The surface this binder covers on its target, a bacterial GatB/YqeY domain-containing protein, combines a helical face bearing glutamates, a small hydrophobic patch, and loops with exposed backbone. The binder is a nanobody of 126 residues.

Target sequence: MTLVNNIQSTMQAAMKSGDSDRVRTLRTLLAKLKEKSIEKGDDLNDGEIIKVFQTAAKQRKESAEMYEKGGRNELAEAELNELAIIEEYLPNQMSKEALAEIVDSVINETGAESMQDMGKVMPEVMKRVAGQADGSTVQELVRTRLSG

Starting nanobody: QVQLVETGGGLVQPGGSLRLSCTASGFTFDTYRPRWVRQAPGKGLEWLSGITSKYGLTTYADSVKGRFTISRDNAKNTLYLQMNSLQPDDTAVYFCAASYRYIDSESGEFYSTNYWGQGTQVTVSS

This is the structural model for those sequences.
Amino acid sequence: MTLVNNIQSTMQAAMKSGDSDRVRTLRTLLAKLKEKSIEKGDDLNDGEIIKVFQTAAKQRKESAEMYEKGGRNELAEAELNELAIIEEYLPNQMSKEALAEIVDSVINETGAESMQDMGKVMPEVMKRVAGQADGSTVQELVRTRLSG
Amino acid sequence: QVQLVETGGGLVQPGGSLRLSCTASGFTFDTYRPRWVRQAPGKGLEWLSGITSKYGLTTYADSVKGRFTISRDNAKNTLYLQMNSLQPDDTAVYFCAASYRYIDSESGEFYSTNYWGQGTQVTVSS
């Protein structure tokens, strides 16, 4: 089942059950996906959809942190509820062990030996992790492997 | 081999408390989406609580919110469910479950792995 079809099906079910938080969250995400599809001039693939969801999740996390810092815990809770819903549609984060295995494989395959080789390692690792690891986490691990 | 083992079930009086544990082997909870699910006699599966993958948010079904608390101890690779204010309609087999959703970088297609324990019986009765 494609990600878009799953989202549409879930939103319809949430409307029937009266889950207003889920309906509002999914409607917002579907609107953003439509916007991106129009910009692209074509349907989004699942990777592009995941990126939209990752951006939306990060925004909710940052808003929740801001509200907590400002003592607005009820608003922080609302953001975290939406964040939890968005996370249902994201792939799991890759374990450190799985990421290390990919990084080591790419380094071996490219023959990378030093930090000067970062430019040929990073793009391939990021392609293989497919949004399941943050770029900063990947960069730090690659840097550790190549500088050590 | 992958295994989830639930413990802590039993017989308890109405209003009582139980703490369920679920220990994983063959994988670690820290990157999975662990959850508790129950099945009452003659009923379907009911999701109760879970922890999200990236940000570690705890979530609850309305039927248990405020009474049940999910937690995990990554060092012990164990998931917990603290159940308070138990009532007879909480009687069920309680399952520990974990899911891992993976995406193929080339096709964008999802793959899912779901692990389930064998369940532990909780009976709330006078």
């Amino acid at each position: 089942m494609t990600l878009v079809n799953n989202i549409q099906s879930t939103m319809q079910a949430a409307m029937k059950s009266g889950d207003s938080d889920r309906v509002r969250t999914l409607r917002t995400l579907l609107a953003k996906l439509k916007e991106k599809s129009i910009e692209k001039g074509d349907d989004l693939n699942d990777g592009e959809i995941i990126k939209v969801f990752q951006t939306a999740a990060k925004q909710r996390k940052e808003s929740a942190e801001m509200y907590e810092k400002g003592g607005r815990n009820e608003l922080a809770e609302a953001e975290l509820n939406e964040l939890a819903i968005i996370e249902e549609y994201l792939p799991n984060q890759m374990s450190k062990e799985a990421l290390a295995e990919i990084v080591d494989s790419v380094i071996n395959e490219t023959g990378a030996e030093s930090m000067q080789d970062m430019g040929k390692v990073m793009p391939e690792v990021m392609k293989r992790v497919a949004g399941q690891a943050d770029g900063s986490t990947v960069q730090e691990l690659v840097r550790t492997r190549l500088s050590g | 081999q992958v295994q989830l083992v639930e413990t802590g079930g039993g017989l308890v009086q109405p209003g009582g408390s139980l703490r369920l544990s679920c220990t994983a082997s063959g994988f670690t909870f820290d990157t999975y989406r662990p959850r508790w699910v129950r099945q009452a006699p003659g009923k379907g599966l009911e999701w109760l609580s879970g922890i999200t993958s990236k940000y570690g948010l705890t979530t609850y079904a309305d039927s248990v919110k405020g009474r049940f608390t999910i937690s995990r101890d990554n060092a012990k690779n164990t998931l917990y469910l603290q159940m308070n204010s138990l009532q007879p309609d909480d009687t069920a087999v309680y399952f520990c479950a974990a899911s891992y959703r993976y995406i193929d970088s080339e096709s964008g297609e999802f793959y899912s792995t779901n692990y389930w324990g064998q369940g532990t019986q909780v009976t709330v009765s006078s």

Every verdict on binding comes from a computed assessment of the interface, and the structures too are predicted rather than measured. Each variant mutates the template, meaning the best nanobody so far. Numbering is sequential along each chain, not by an antibody scheme.

## Variant 1: S53A

Q: In CDR2, S53 rests against target N92 and hydrogen-bonds to the backbone of target Q93. What does S53A do?

A: Predicted binding is about the same, and the template stays. Alanine only grazes target E87 and N92, and binder F110 leaves target I50. The hydroxyl appears dispensable.

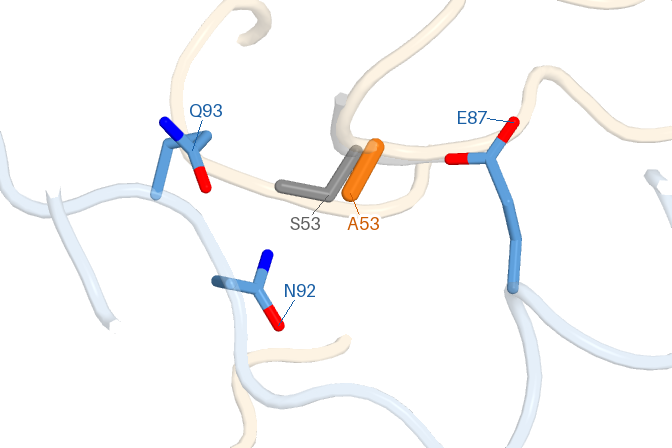
S53A beside target E87, N92 and Q93, with the old side chain gray, the new one orange and target residues blue. In every panel, a dashed line is a polar contact in that particular model; the text goes by what most predictions agree on, which may be fewer bonds.

## Variant 2: R33S

Q: R33 in CDR1 hydrogen-bonds to target N92 and the backbone of target E87 and L90. How does the much shorter side chain of R33S fare?

A: Predicted affinity rises, and this becomes the template. Serine keeps only the N92 bond, and some contacts with target P91 and Q93 disappear elsewhere. Binder R101 now bonds to the vacated backbone, suggesting that the two arginines were crowding one site.

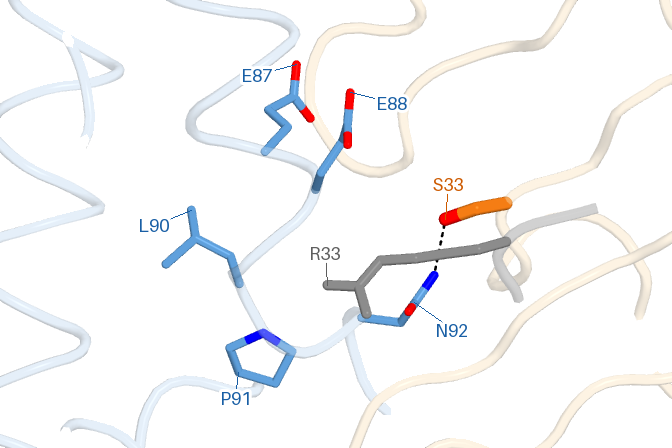
R33S beside target E87, L90 and N92.

## Variant 3: Y55Q

Q: Y55 in CDR2 lies against target K61, L83 and E87, and its backbone bonds to E87. What follows from Y55Q?

A: Predicted binding is far weaker, with no reliable placement of the nanobody. Glutamine probably cannot replace a broad ring that covers leucine and the nonpolar stems of charged side chains.

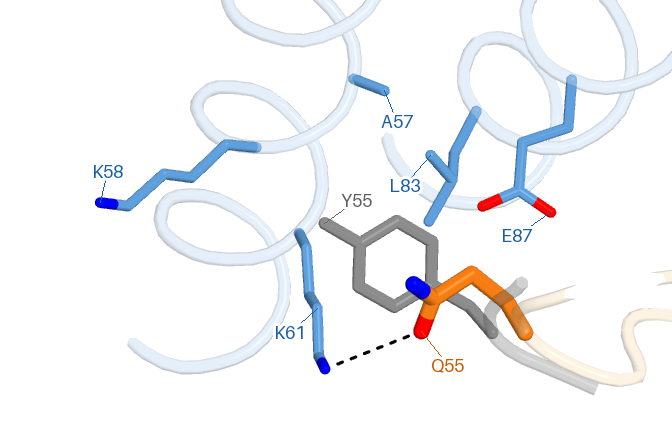
Y55Q with target K61, L83 and E87.

## Variant 4: I103L+G108H

Q: In CDR3, I103 touches target I50 and A130 and bonds through its backbone to target Q132, while G108 skims target D46. What about I103L+G108H?

A: The pair is computed to be highly unfavorable, and the binding arrangement is uncertain. Altered branching or the loss of a flexible glycine could disturb the loop, but their effects cannot be separated.

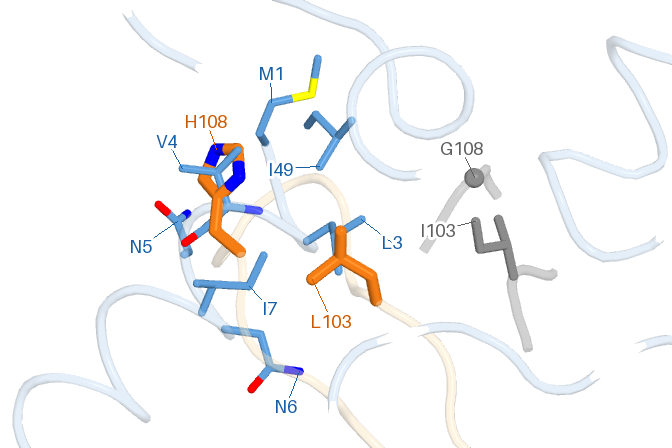
I103L+G108H laid onto the template's pose, with target L3, I7 and I49.

## Variant 5: T31L+Y55V+Y100Q

Q: Binder T31 contacts target N92 and S95, Y55 covers the target helix around L83, and Y100 meets target N92 and Q93. How does T31L+Y55V+Y100Q compare?

A: Predicted affinity falls steeply, and no dependable complex emerges. Removing two aromatic rings may cost too much packing, though no single mutation can be blamed.

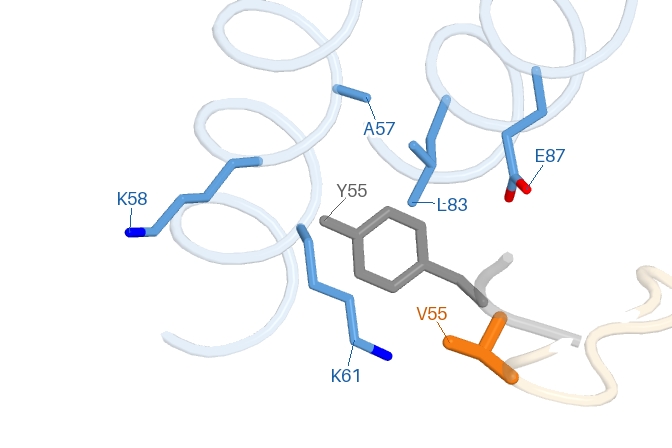
Y55V laid onto the template's pose, near target K61, L83 and E87.

## Variant 6: Y102L

Q: Y102 in CDR3 only brushes target P91 and Q132. Does Y102L matter?

A: Predicted binding is much weaker, and the pose is unresolved. Such light contacts do not explain the result. The ring may support the shape of CDR3.

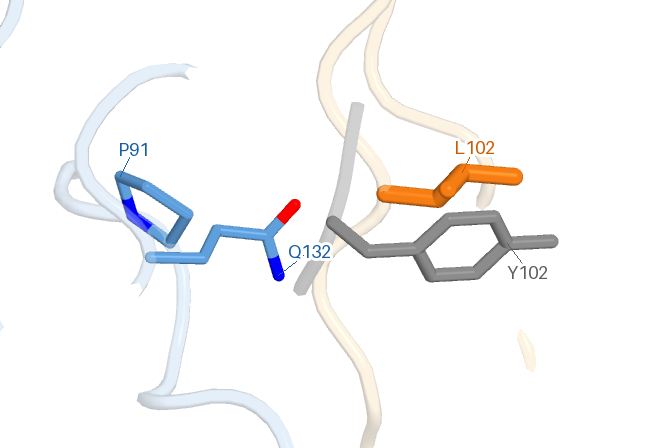
Y102L laid onto the template's pose, beside target P91 and Q132.

## Variant 7: Y32L+R101N

Q: Y32 in CDR1 hardly meets target N92. R101 in CDR3 bonds to the backbone of target E87, E88 and L90, and holds N92 through its own backbone. What comes of Y32L+R101N?

A: Predicted binding is stronger, and both mutations enter the template. N101 keeps all those bonds except the one to E87 and also packs against target P91. Binder L57, I103 and F110 gain contacts with target L80, P91 and D46, respectively. A compact amide may let the surfaces settle closer, although Y32L could contribute.

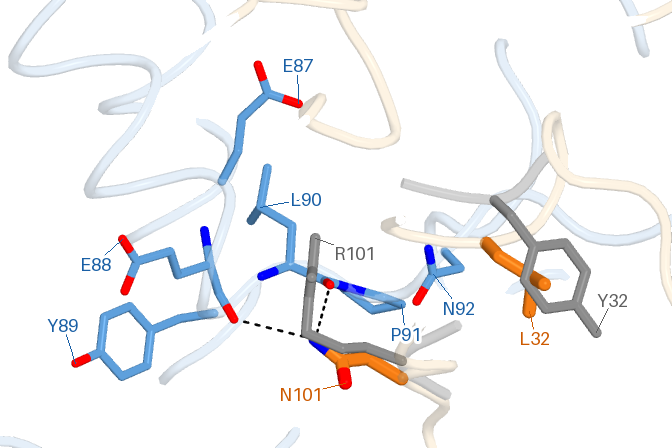
Y32L+R101N with target E88, L90, P91 and N92.

## Variant 8: L32V+I103M

Q: Binder L32 grazes target N92, and I103 sits on target I50 and P91. What is the effect of L32V+I103M?

A: Predicted affinity falls. V32 remains peripheral. Methionine keeps I50 and reaches target D46, A130 and Q132, but leaves P91. Binder T31 loses its bond to N92, and binder L57 parts from target L80. The longer side chain may shift the fit, though neither mutation is tested alone.

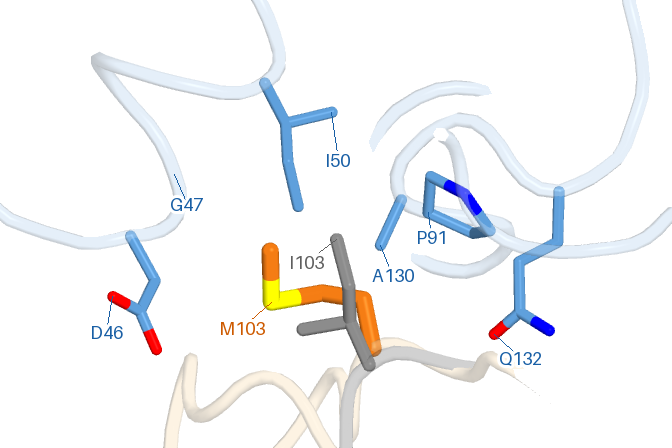
I103M among target D46, I50, P91, A130 and Q132.

## Variant 9: S53A

Q: In the current template, S53 both touches and hydrogen-bonds to target N92. What does S53A do in this setting?

A: Predicted affinity is essentially unchanged, so the template keeps serine. Alanine retains the packing without the bond. An interface hydrogen bond often just replaces one to water, which may explain the tolerance.

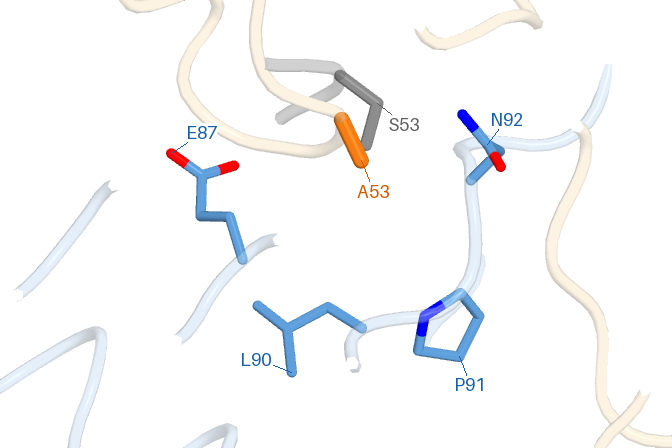
S53A near target E87, P91 and N92.

## Variant 10: K54D+I103L+F110I

Q: K54 in CDR2 forms a salt bridge with target D134. In CDR3, I103 touches target I50 and P91, and F110 nestles among target L3, D46, I50, Y89 and L90. How does K54D+I103L+F110I fare?

A: The combination is computed to be strongly unfavorable and yields no trustworthy pose. Charge repulsion near D134 and poorer filling of the hydrophobic patch are both plausible causes.

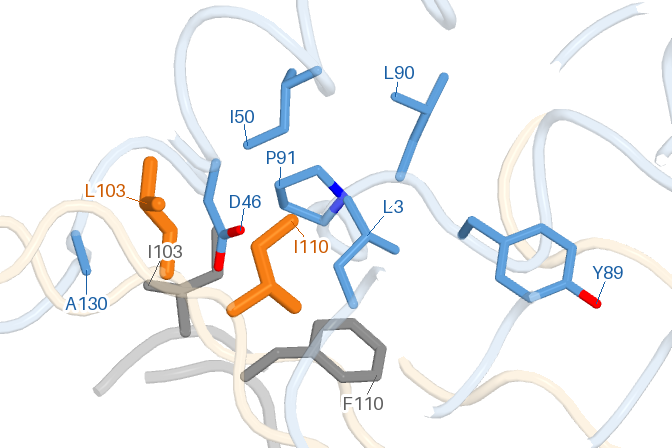
I103L+F110I with target L3, I50, Y89 and P91.

## Variant 11: Y100V+I103T+F110V

Q: Binder Y100 leans on target N92, while I103 and F110 cover the patch around target I50. What happens with Y100V+I103T+F110V?

A: Predicted affinity falls sharply, and the nanobody cannot be placed with confidence. All three side chains shrink, so together they probably leave too little nonpolar contact.

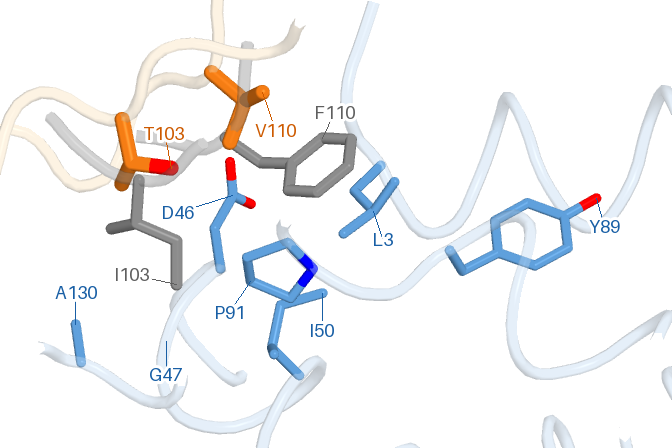
I103T+F110V laid onto the template's pose, with target L3, I50 and P91.

## Variant 12: Y55D+F110Y

Q: Binder Y55 spans target K61, L83 and E87, and F110 fills the patch between target L3 and L90. Where does Y55D+F110Y lead?

A: Predicted binding is weaker. D55 forms a salt bridge with K61 but loses L83 and sits near the like-charged E87. Y110 bonds to the backbone of target Y89 but leaves L90. Binder K54 also loses its links to target E87 and D134. The new polar contacts seem not to repay the lost packing and added repulsion, with each mutation's share unknown.

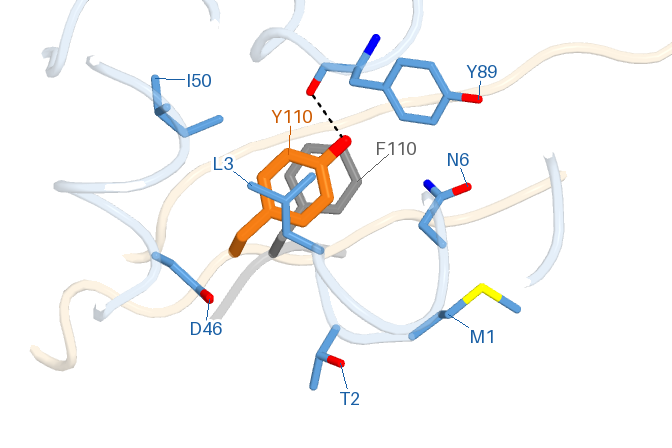
F110Y among target L3, D46, I50 and Y89.

## Variant 13: L32Y+S53A+Y111R

Q: Binder L32 skims target N92, S53 bonds to it, and Y111 in CDR3 has no lasting target contact. What results from L32Y+S53A+Y111R?

A: The set is computed to be favorable and becomes the template. Y32 still only grazes N92, A53 packs against it, R111 finds no steady partner, and binder I103 loses target P91. These contacts do not explain the gain. S53A alone is neutral, which hints at position 32, position 111 or the combination.

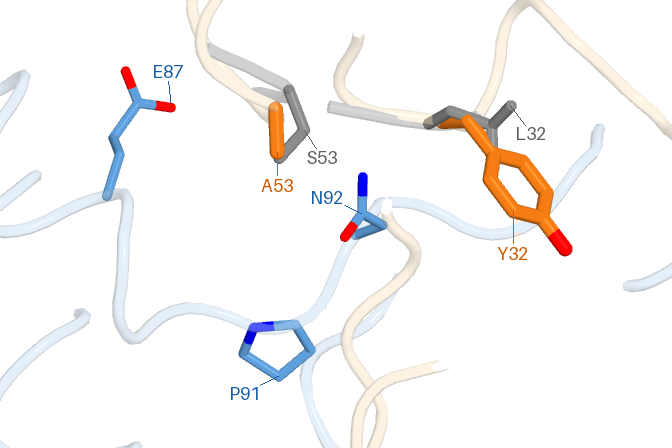
L32Y+S53A near target E87, P91 and N92.

## Variant 14: Y32H+T52Y

Q: Binder Y32 lightly touches target N92, while T52 in CDR2 fits against target A84 and hydrogen-bonds to target E87. How does Y32H+T52Y compare?

A: Predicted binding is far weaker. H32 stays marginal. Y52 touches target A84, E87 and E88, but E87 loses its hydrogen bonds to both position 52 and the backbone of binder K54. A bulky ring likely disrupts this snug polar site, though Y32H may share the blame.

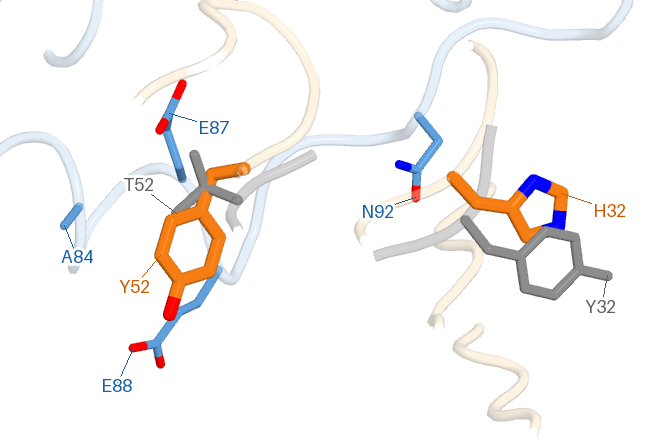
Y32H+T52Y with target A84, E87, E88 and N92.

## Variant 15: Y100L

Q: Binder Y100 now rests on target N92 and hydrogen-bonds to target Q132. What does Y100L change?

A: Predicted affinity falls. Leucine keeps the N92 contact but cannot bond to Q132, suggesting that tyrosine's reach and hydroxyl are useful here.

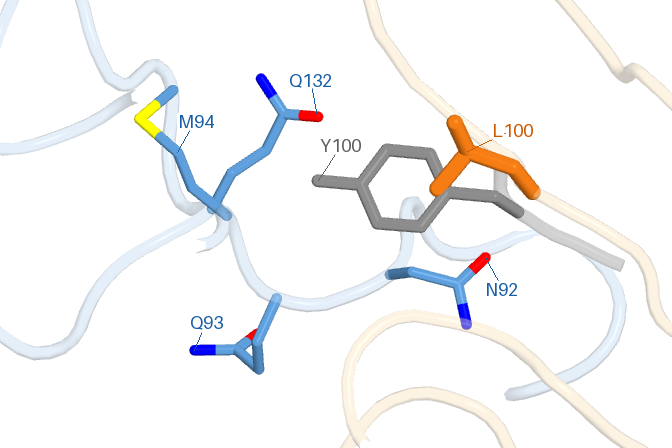
Y100L beside target N92, Q93 and Q132.

## Variant 16: Y55V+I103Q

Q: Binder Y55 lies across target K61, L83 and E87, and I103 touches target I50. What is the verdict on Y55V+I103Q?

A: The pair is computed to be very unfavorable, leaving the complex poorly defined. Valine offers less surface than the ring, and glutamine brings a polar group to a nonpolar contact. Either could be responsible.

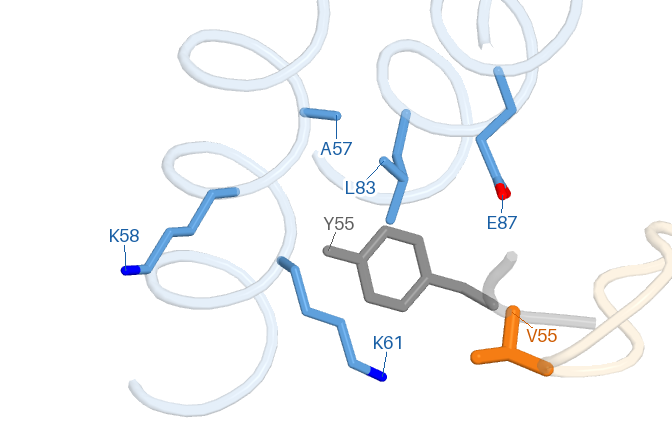
Y55V laid onto the template's pose, beside target K61, L83 and E87.

## What the predictions favor

The best design is variant 13, which carries R33S+S53A+R101N+Y111R and has far stronger predicted binding than the start.

Final nanobody: QVQLVETGGGLVQPGGSLRLSCTASGFTFDTYSPRWVRQAPGKGLEWLSGITAKYGLTTYADSVKGRFTISRDNAKNTLYLQMNSLQPDDTAVYFCAASYNYIDSESGEFRSTNYWGQGTQVTVSS

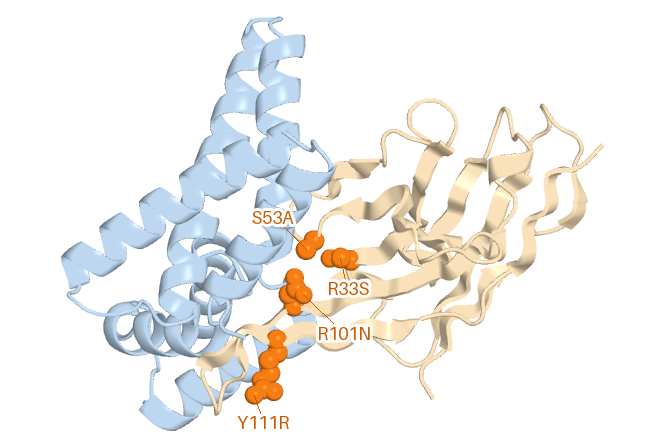
The final complex, with the target pale blue, the binder pale orange and side chains that differ from the start as orange spheres.

Along target E88 to N92, the predictions favor compact hydrogen-bonding side chains: serine at binder position 33 and, tested only in a pair, asparagine at 101. Backbone bonds from binder T31 and N101 hold target N92, and tyrosine is preferred to leucine at binder positions 100 and 102.

On the target helix, they favor a small hydroxyl-bearing residue at binder position 52 facing E87 and an aromatic ring at 55 over K61 and L83. Nearby, binder L57 adds nonpolar packing, binder K54 pairs with target D134, and position 53 accepts serine or alanine. The patch around target L3 and I50 is best served by binder I103 and F110, although their replacements all come with other mutations.

The changes to avoid are stripping these aromatic rings and, on the evidence of combined mutations, adding bulk at binder position 52 or acidic side chains near target E87 and D134.